A tryptophan, the first of two side by side in a loop, marks this site on a bacterial SinR family protein. Other aromatic residues lie around it, along with lysines and aspartates. The binder is a nanobody, and numbering runs sequentially along each chain. All structures here are computed, and the effects on binding are estimates that no experiment has tested.

Target sequence: MATYLITYDLNRPGQNYNDLFEAIKKIGIWWHCLDSTWIVKSNLTAAQVRDSLTPAIDNNDSLLVVVLSGVGAWTGLDDDCSSWLKNNL

Starting nanobody: QVQLQESGGGLVQPGGSLRLSCAASGFRFRSSEMSWVRQAPGEGREWVSSIYISHGFTYYADSVKGRFTIARDNVKNTLYLLMDSLKSDDTAVYYCAKEPPSGTATSALAYWGQGTQVTVSS

This is the structural model for those sequences.
């Protein structure tokens, strides 16, 4: 099981991105405490994660999926968000 | 502690308008997904609308699309539901809900307010 960061630029205001957000949540264990950035834990490869999300975005959107090493630092997050990172990153 | 307090409900005639408010505290409002959910007497809860507060992306149930607008005020930490063209079918208790910041594919526990009554009658 790998830990991925998913980040995006969504470039069409007013479009229904609910399909994207629901698709991210279906990947596995998920964390969303930043505007355009999620962390997920999954047995999929990074390419498989990207491909599962591609149907929910259009040609003007950008998406990046990268594996995380488990080392991080953060500030400005509330207790629920921080505790998740401490336990799951 | 997450606290959500709804207000703005009342009695309104068909075709009328209301604005519901939800005052939020005890969490980082700006990074939250928030929702309105309603419950008519004797029925289960029905999702109405959601917003990702940070980037402002909104989505709506088909039954309210084009009539209701979800909005937020990041300065006041307040969620709104602007309801236009109200119908008798919109009569319900309306709840503000905060989605959790993390979860699994199969479960997530939302936080709920106490609700505000909206009654649409001629």
């Amino acid at each position: 099981m790998a830990t991925y960061l998913i980040t995006y630029d969504l470039n069409r205001p007013g479009q229904n991105y609910n399909d994207l957000f629901e698709a991210i949540k279906k990947i596995g264990i998920w964390w969303h405490c930043l505007d355009s950035t999620w962390i997920v834990k999954s047995n999929l490869t990074a390419a498989q994660v990207r491909d599962s999300l591609t149907p929910a975005i259009d040609n003007n959107d950008s998406l990046l999926v990268v594996v995380l090493s488990g080392v991080g630092a953060w500030t400005g997050l509330d207790d629920d968000c921080s505790s998740w990172l401490k336990n799951n990153l | 502690q997450v606290q959500l307090q709804e207000s703005g409900g009342g009695l309104v005639q068909p075709g009328g308008s209301l604005r519901l408010s939800c005052a939020a505290s005890g969490f980082r409002f700006r990074s939250s997904e928030m929702s309105w959910v309603r419950q008519a007497p004797g029925e289960g809860r029905e999702w109405v609308s959601s917003i990702y507060i940070s980037h402002g992306f909104t989505y709506y149930a088909d039954s309210v699309k084009g009539r209701f607008t979800i909005a937020r005020d990041n300065v006041k930490n307040t969620l709104y539901l602007l309801m236009d063209s109200l119908k008798s079918d919109d009569t319900a208790v309306y709840y503000c809900a905060k989605e959790p910041p993390s979860g699994t594919a199969t479960s997530a526990l939302a936080y709920w307010g106490q609700g505000t009554q909206v009654t649409v009658s001629s």

That tryptophan is W30. At the start, the nanobody's CDR3 loop forms backbone hydrogen bonds with target W30 and H32. CDR2 lays aromatic side chains against target L10, Y17 and F21, while CDR1 makes polar contacts with target K25 and G76. Each candidate is made from, and compared with, the parent sequence, meaning the best design so far.

## Candidate 1: position 102

S102->A, in CDR3, ranks about level with the parent sequence. Alanine rests against target W31 and W84 just as serine does, which suggests that the hydroxyl adds little beside these rings. The mutation is not kept.

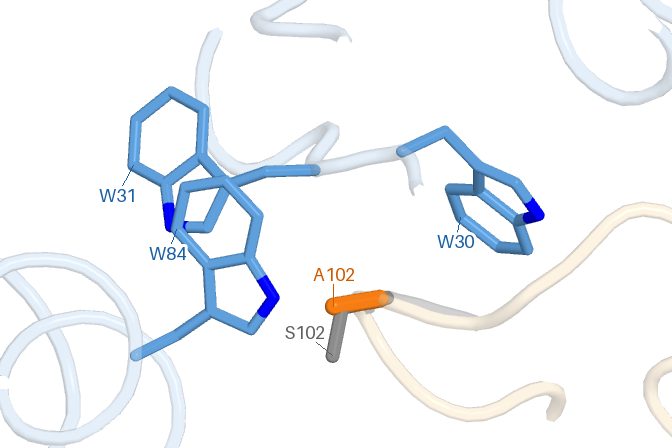
S102->A beside target W30, W31 and W84, with the old side chain gray, the new one orange and target residues blue. Here and below, any dashes link polar atoms that lie close in one sampled model; the text counts only contacts that most of the models share.

## Candidate 2: position 52

Y52->S, in CDR2, leaves the ranking essentially unchanged and is set aside. The tyrosine lies against target F21 and H32, whereas serine only grazes target D35. The nanobody shifts, bringing its I53 against target H32 and C33 and its R28 against target D78, which may offset the missing ring.

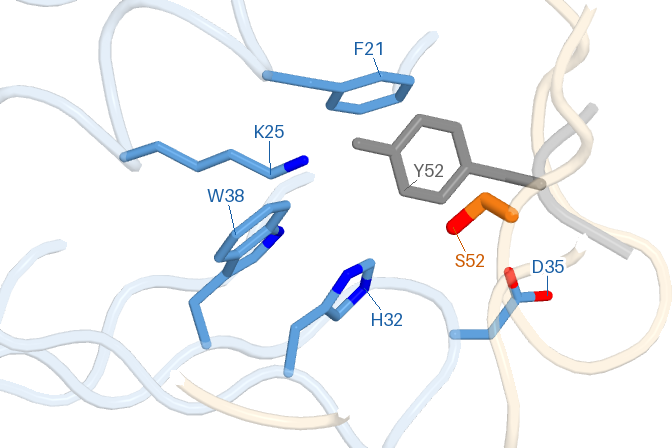
Y52->S with target F21, H32 and D35.

## Candidate 3: positions 28, 59 and 103

R28->L/Y59->K/G103->Y, one mutation in each CDR, gives a comparable predicted binder. L28 exchanges a hydrogen bond to target G76 for contacts with L77 and D78. K59 forms a salt bridge with target E22, and Y103 leans on target W30 while keeping its backbone bond. Binder F57, T104 and A105 lose contacts, so gains and losses may cancel. The parent sequence stays.

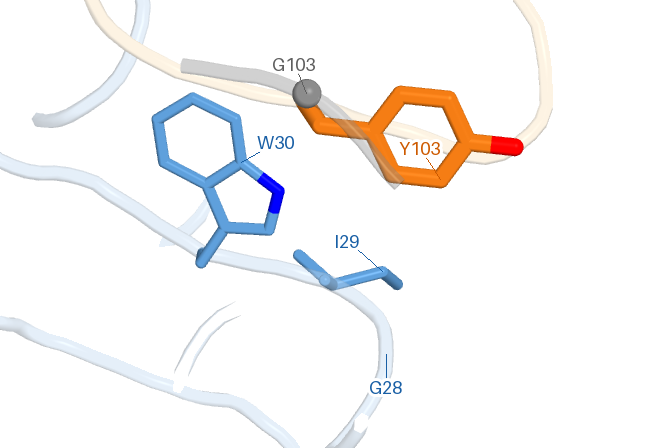
G103->Y with target G28, I29 and W30.

## Candidate 4: position 103

With G103->F alone, the design ranks lower. Glycine pairs its backbone with that of target W30, but the mutant cannot be placed reliably. A ring may be awkward at such a close approach, although the similar tyrosine is tolerated alongside the other mutations of candidate 3.

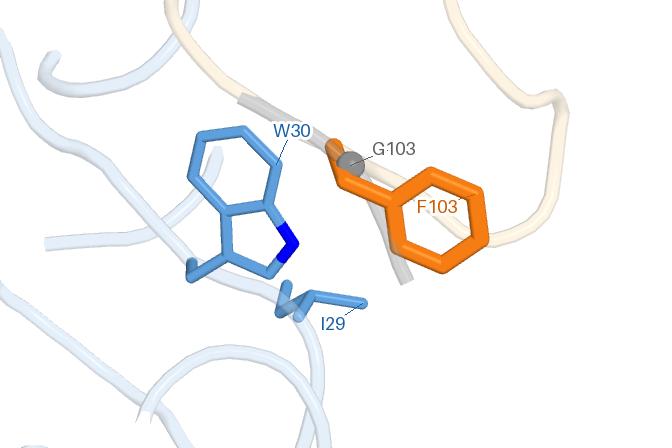
G103->F near target I29 and W30.

## Candidate 5: position 102

S102->E makes a poorer predicted binder. Serine sits against target W31 and W84, and no dependable arrangement emerges for glutamate. Since alanine is tolerated, a plausible cause is the cost of putting a longer, charged side chain beside these tryptophans.

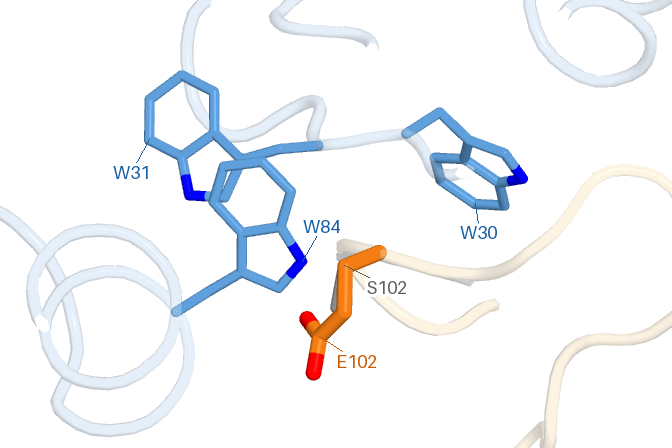
S102->E with target W30, W31 and W84.

## Candidate 6: positions 28, 52 and 102

The combination R28->Y/Y52->K/S102->G ranks lower. It replaces side chains that bond to target G76, cover F21 and H32, and touch W31 and W84, respectively. The new complex is too uncertain to interpret, and no single mutation can be blamed.

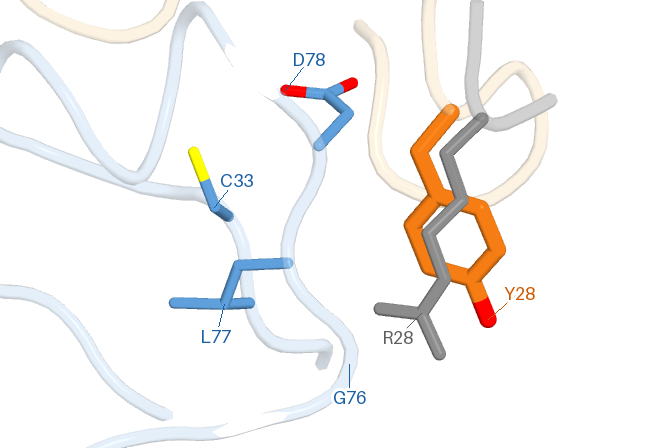
R28->Y near target G76, L77 and D78.

## Candidate 7: position 57

F57->I, in CDR2, lowers the ranking. The phenylalanine lies in a hydrophobic patch formed by target L10, Y17 and F21. Isoleucine is also nonpolar, but its shorter, branched shape may not span the patch. This remains an inference, since the mutant has no well-defined placement.

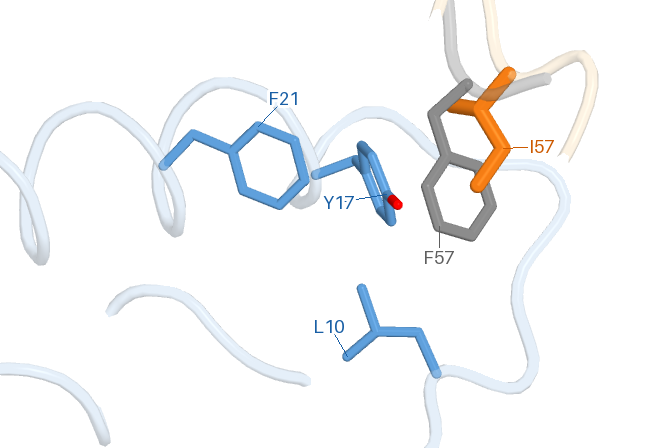
F57->I with target L10, Y17 and F21.

## Candidate 8: position 108

A108->F, in CDR3, ranks about the same and is not retained. Alanine only brushes target W30, and the larger ring finds no lasting partner. Binder Y52 gains a hydrogen bond to target K25 without evident benefit. Position 108 appears peripheral.

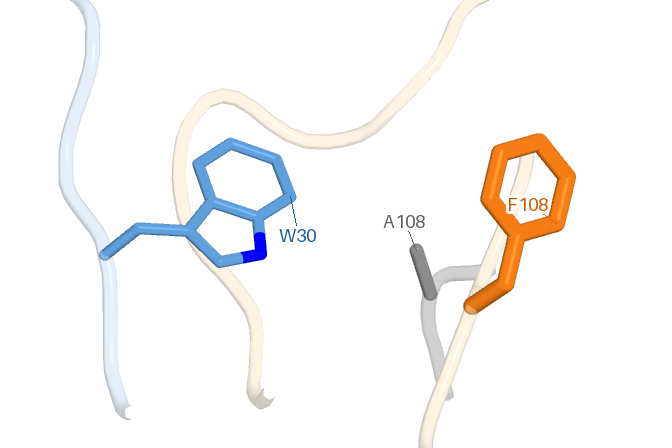
A108->F and target W30.

## Candidate 9: positions 31, 57 and 103

S31->L/F57->L/G103->M is a poorer predicted binder, with no trustworthy geometry for its complex. In the parent sequence, S31 of CDR1 makes only glancing contact with target H32 and C33. The other mutations remove the ring at 57 and add bulk at 103, echoing earlier setbacks, but their shares cannot be separated.

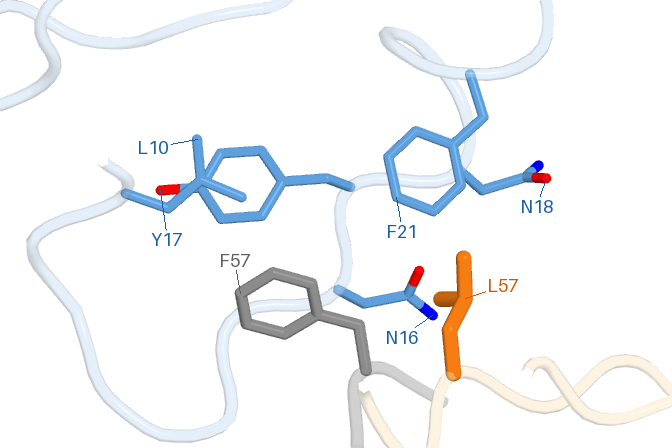
F57->L among target L10, N16, Y17, N18 and F21.

## Candidate 10: position 100

P100->Y, in CDR3, ranks higher and becomes the parent sequence. Like the proline, the tyrosine hardly reaches target W30, so the benefit seems indirect. Binder P101 now touches target D80, Y111 hydrogen bonds to that aspartate, and R28 meets target L77, although F57 loses target L10. Removing proline's backbone constraint may let the loop settle differently.

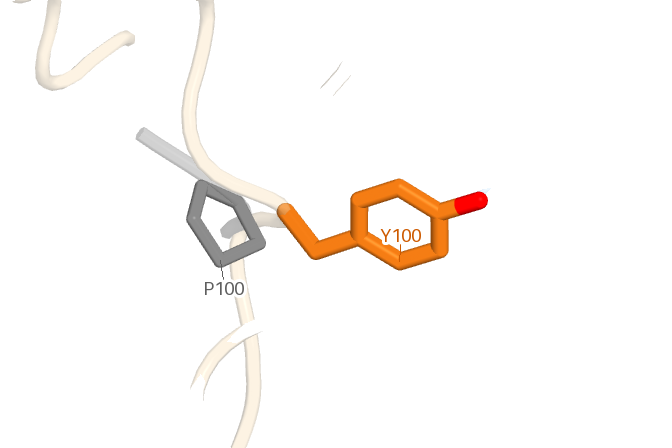
P100->Y, with no target residue near enough to be drawn.

## Candidate 11: positions 28, 59 and 98

R28->H/Y59->N/K98->R ranks on a par with the new parent sequence and is not adopted. In CDR3, R98 forms salt bridges with target D78 and D80, where lysine scarcely reaches D80. However, H28 gives up target G76 and L77 for a backbone bond to D78, and N59 largely withdraws from target N18. These changes may balance.

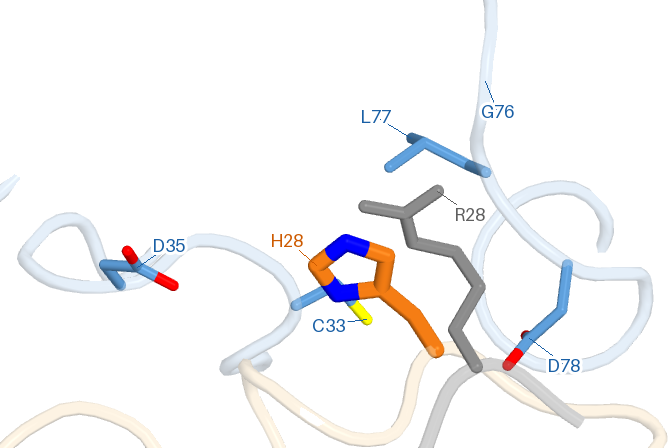
R28->H with target G76, L77 and D78.

## Candidate 12: position 101

P101->K yields a far poorer predicted binder. This CDR3 proline pairs its backbone with target H32 and nestles against C33, D80 and C81. Lysine leaves the binding mode unresolved despite the nearby target aspartates, suggesting that proline's compact, rigid shape matters more here than a complementary charge.

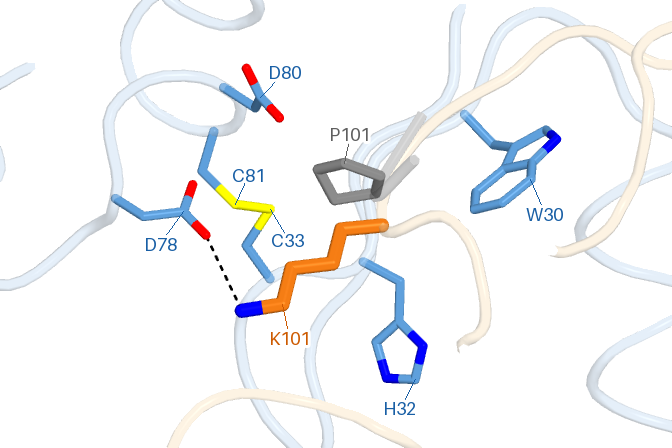
P101->K near target H32, C33, D80 and C81.

## Candidate 13: position 111

Y111->L, at the end of CDR3, ranks lower. Leucine cannot reproduce the tyrosine's hydrogen bond to target D80 and makes no persistent contact. Binder P101 also loses D80, and R28 loses target L77. The result supports a contribution from the contacts that arrive with Y100.

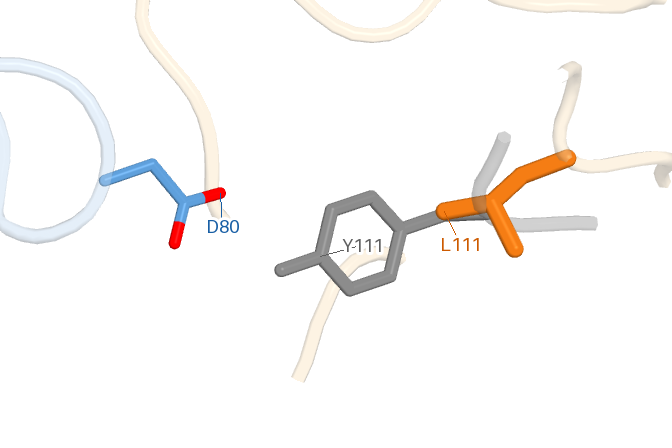
Y111->L and target D80.

## Candidate 14: position 103

With G103->L, the design ranks far lower. The mutant has no reliable docking geometry, so it is unclear whether the backbone bond to target W30 survives. As with phenylalanine, added bulk or the loss of glycine's backbone freedom may be responsible.

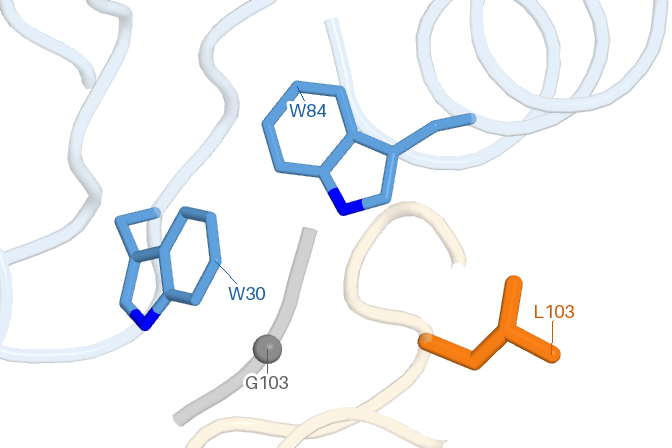
G103->L laid onto the earlier design's pose, with target W30 and W84.

## Candidate 15: positions 52, 102 and 104

Y52->D/S102->V/T104->M is a much poorer predicted binder. D52 loses target H32 and nearly all contact with F21. V102 reaches target W31 as well as W84, while M104 trades a backbone bond to target W30 for contact with I29, and binder A105 rearranges its contacts. Placing a charge beside F21 or disturbing CDR3 could be costly, but neither is tested alone.

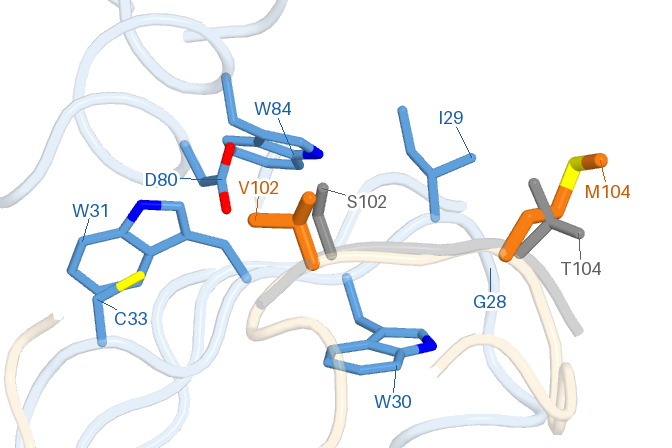
S102->V/T104->M with target I29, W30, W31 and W84.

## Candidate 16: position 103

G103->W ranks far lower than the parent sequence. The largest side chain replaces glycine where the binder's backbone meets target W30, and no convincing complex results. Every lone mutation tried here has lowered the ranking, which suggests that bulk is hard to accommodate without changes elsewhere.

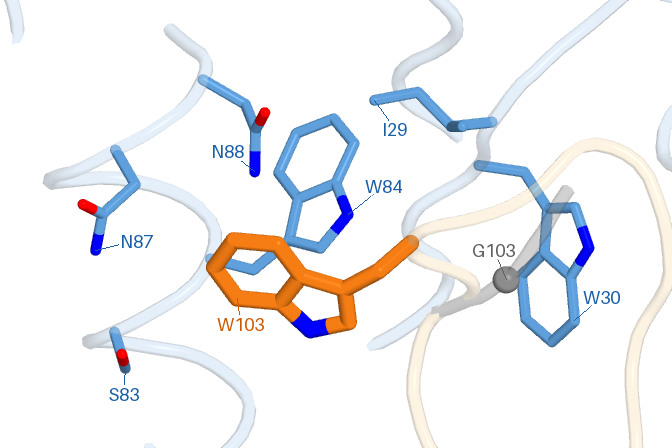
G103->W with target I29, W30, W84 and N87.

## Candidate 17: positions 31, 54 and 102

S31->P/S54->A/S102->V is a better predicted binder, and all three mutations pass into the parent sequence. P31 extends the contact with target C33 to L34, A54 stays against target D35, and V102 adds target W31 to W84. Elsewhere, binder H55 bonds to target S36, F57 regains L10 and T104 meets I29, while binder R28 and A105 give up some contact.

Replacing serines with compact nonpolar residues plausibly suits these largely hydrophobic neighbors. Credit belongs to the set, particularly as V102 also appears in the much lower-ranked candidate 15.

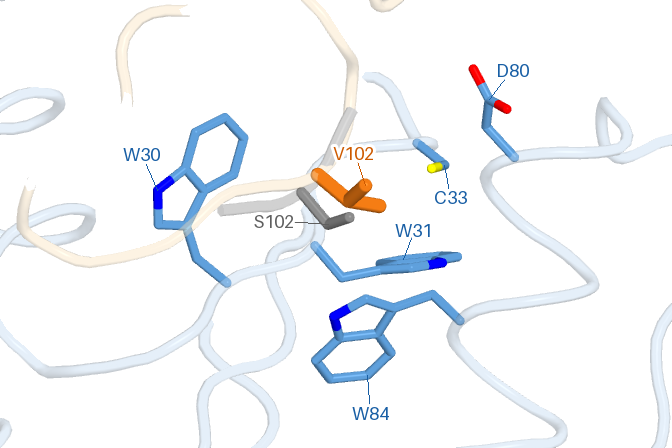
S102->V beside target W30, W31 and W84.

## Candidate 18: position 28

R28->F, in CDR1, sends the ranking far lower. Arginine hydrogen bonds to the backbone of target C33 and G76, and its own backbone bonds to D78. Phenylalanine merely rests against D78. The salt bridge from binder R30 to target D35 and the bond from H55 to target S36 also disappear. Arginine seems to support a wider polar network in this parent sequence, although leucine and histidine are tolerated in earlier combinations.

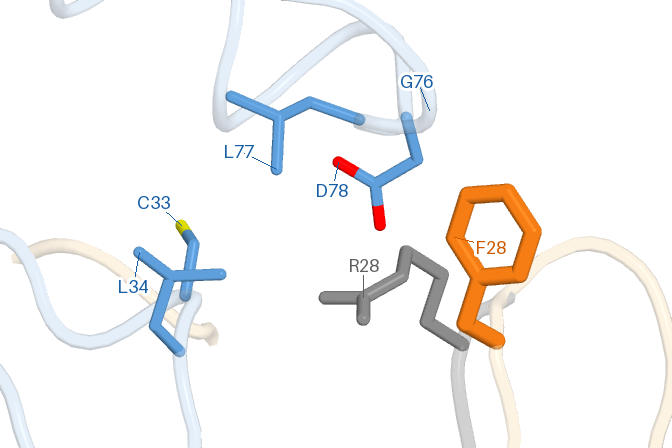
R28->F near target C33, G76 and D78.

## Candidate 19: position 33

E33->L, in CDR1, ranks higher and is kept. Glutamate forms a salt bridge with target K25, which leucine only skims. Meanwhile, binder F57 spreads onto target Q15 and N16, the T58 backbone bonds to N16, and Y59 loses its hydrogen bond to target N18. The contacts at position 33 do not explain the gain, which may come from the resettling of CDR2.

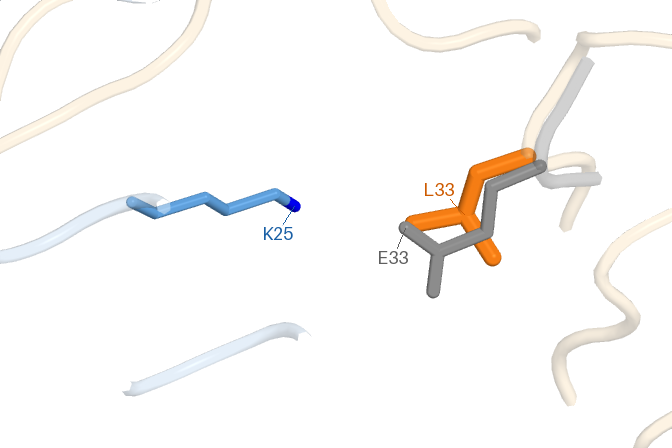
E33->L and target K25.

## The resulting design

The best design carries S31->P/E33->L/S54->A/P100->Y/S102->V. It ranks far higher than the starting nanobody, and its interface is predicted with confidence.

Final sequence: QVQLQESGGGLVQPGGSLRLSCAASGFRFRPSLMSWVRQAPGEGREWVSSIYIAHGFTYYADSVKGRFTIARDNVKNTLYLLMDSLKSDDTAVYYCAKEYPVGTATSALAYWGQGTQVTVSS

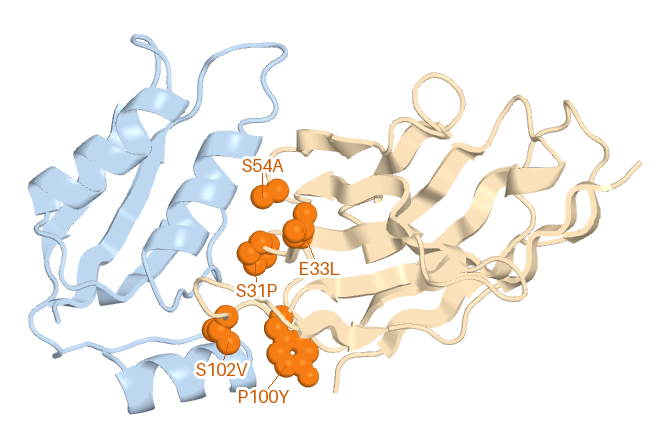
The whole final complex, with the target pale blue, the binder pale orange and side chains that differ from the start as orange spheres.

## What the target asks of a binder

The predictions favor a CDR3 that pairs its backbone with target W30 and H32, using a rigid proline at 101 and a glycine at 103. Between them, a small uncharged residue such as valine suits target W31 and W84. Tyrosine at 100 appears to help indirectly, and tyrosine at 111 supplies a hydrogen bond to target D80.

In CDR2, they favor an aromatic ring at 57 over target L10, Y17 and F21. In CDR1, they favor arginine at 28, donating hydrogen bonds to the target backbone, and leucine over glutamate at 33. Target K25 still has a salt-bridge partner in the final model, binder E99. Compact nonpolar residues at 31, 54 and 102 are favored as a group.

The mutations to avoid, on these predictions, are a bulky residue introduced alone at 103, lysine at 101, glutamate at 102, phenylalanine at 28, and aliphatic replacements for the rings at 57 and 111. New salt bridges do not guarantee a higher rank, and the favored designs all preserve the close backbone fit around target W30.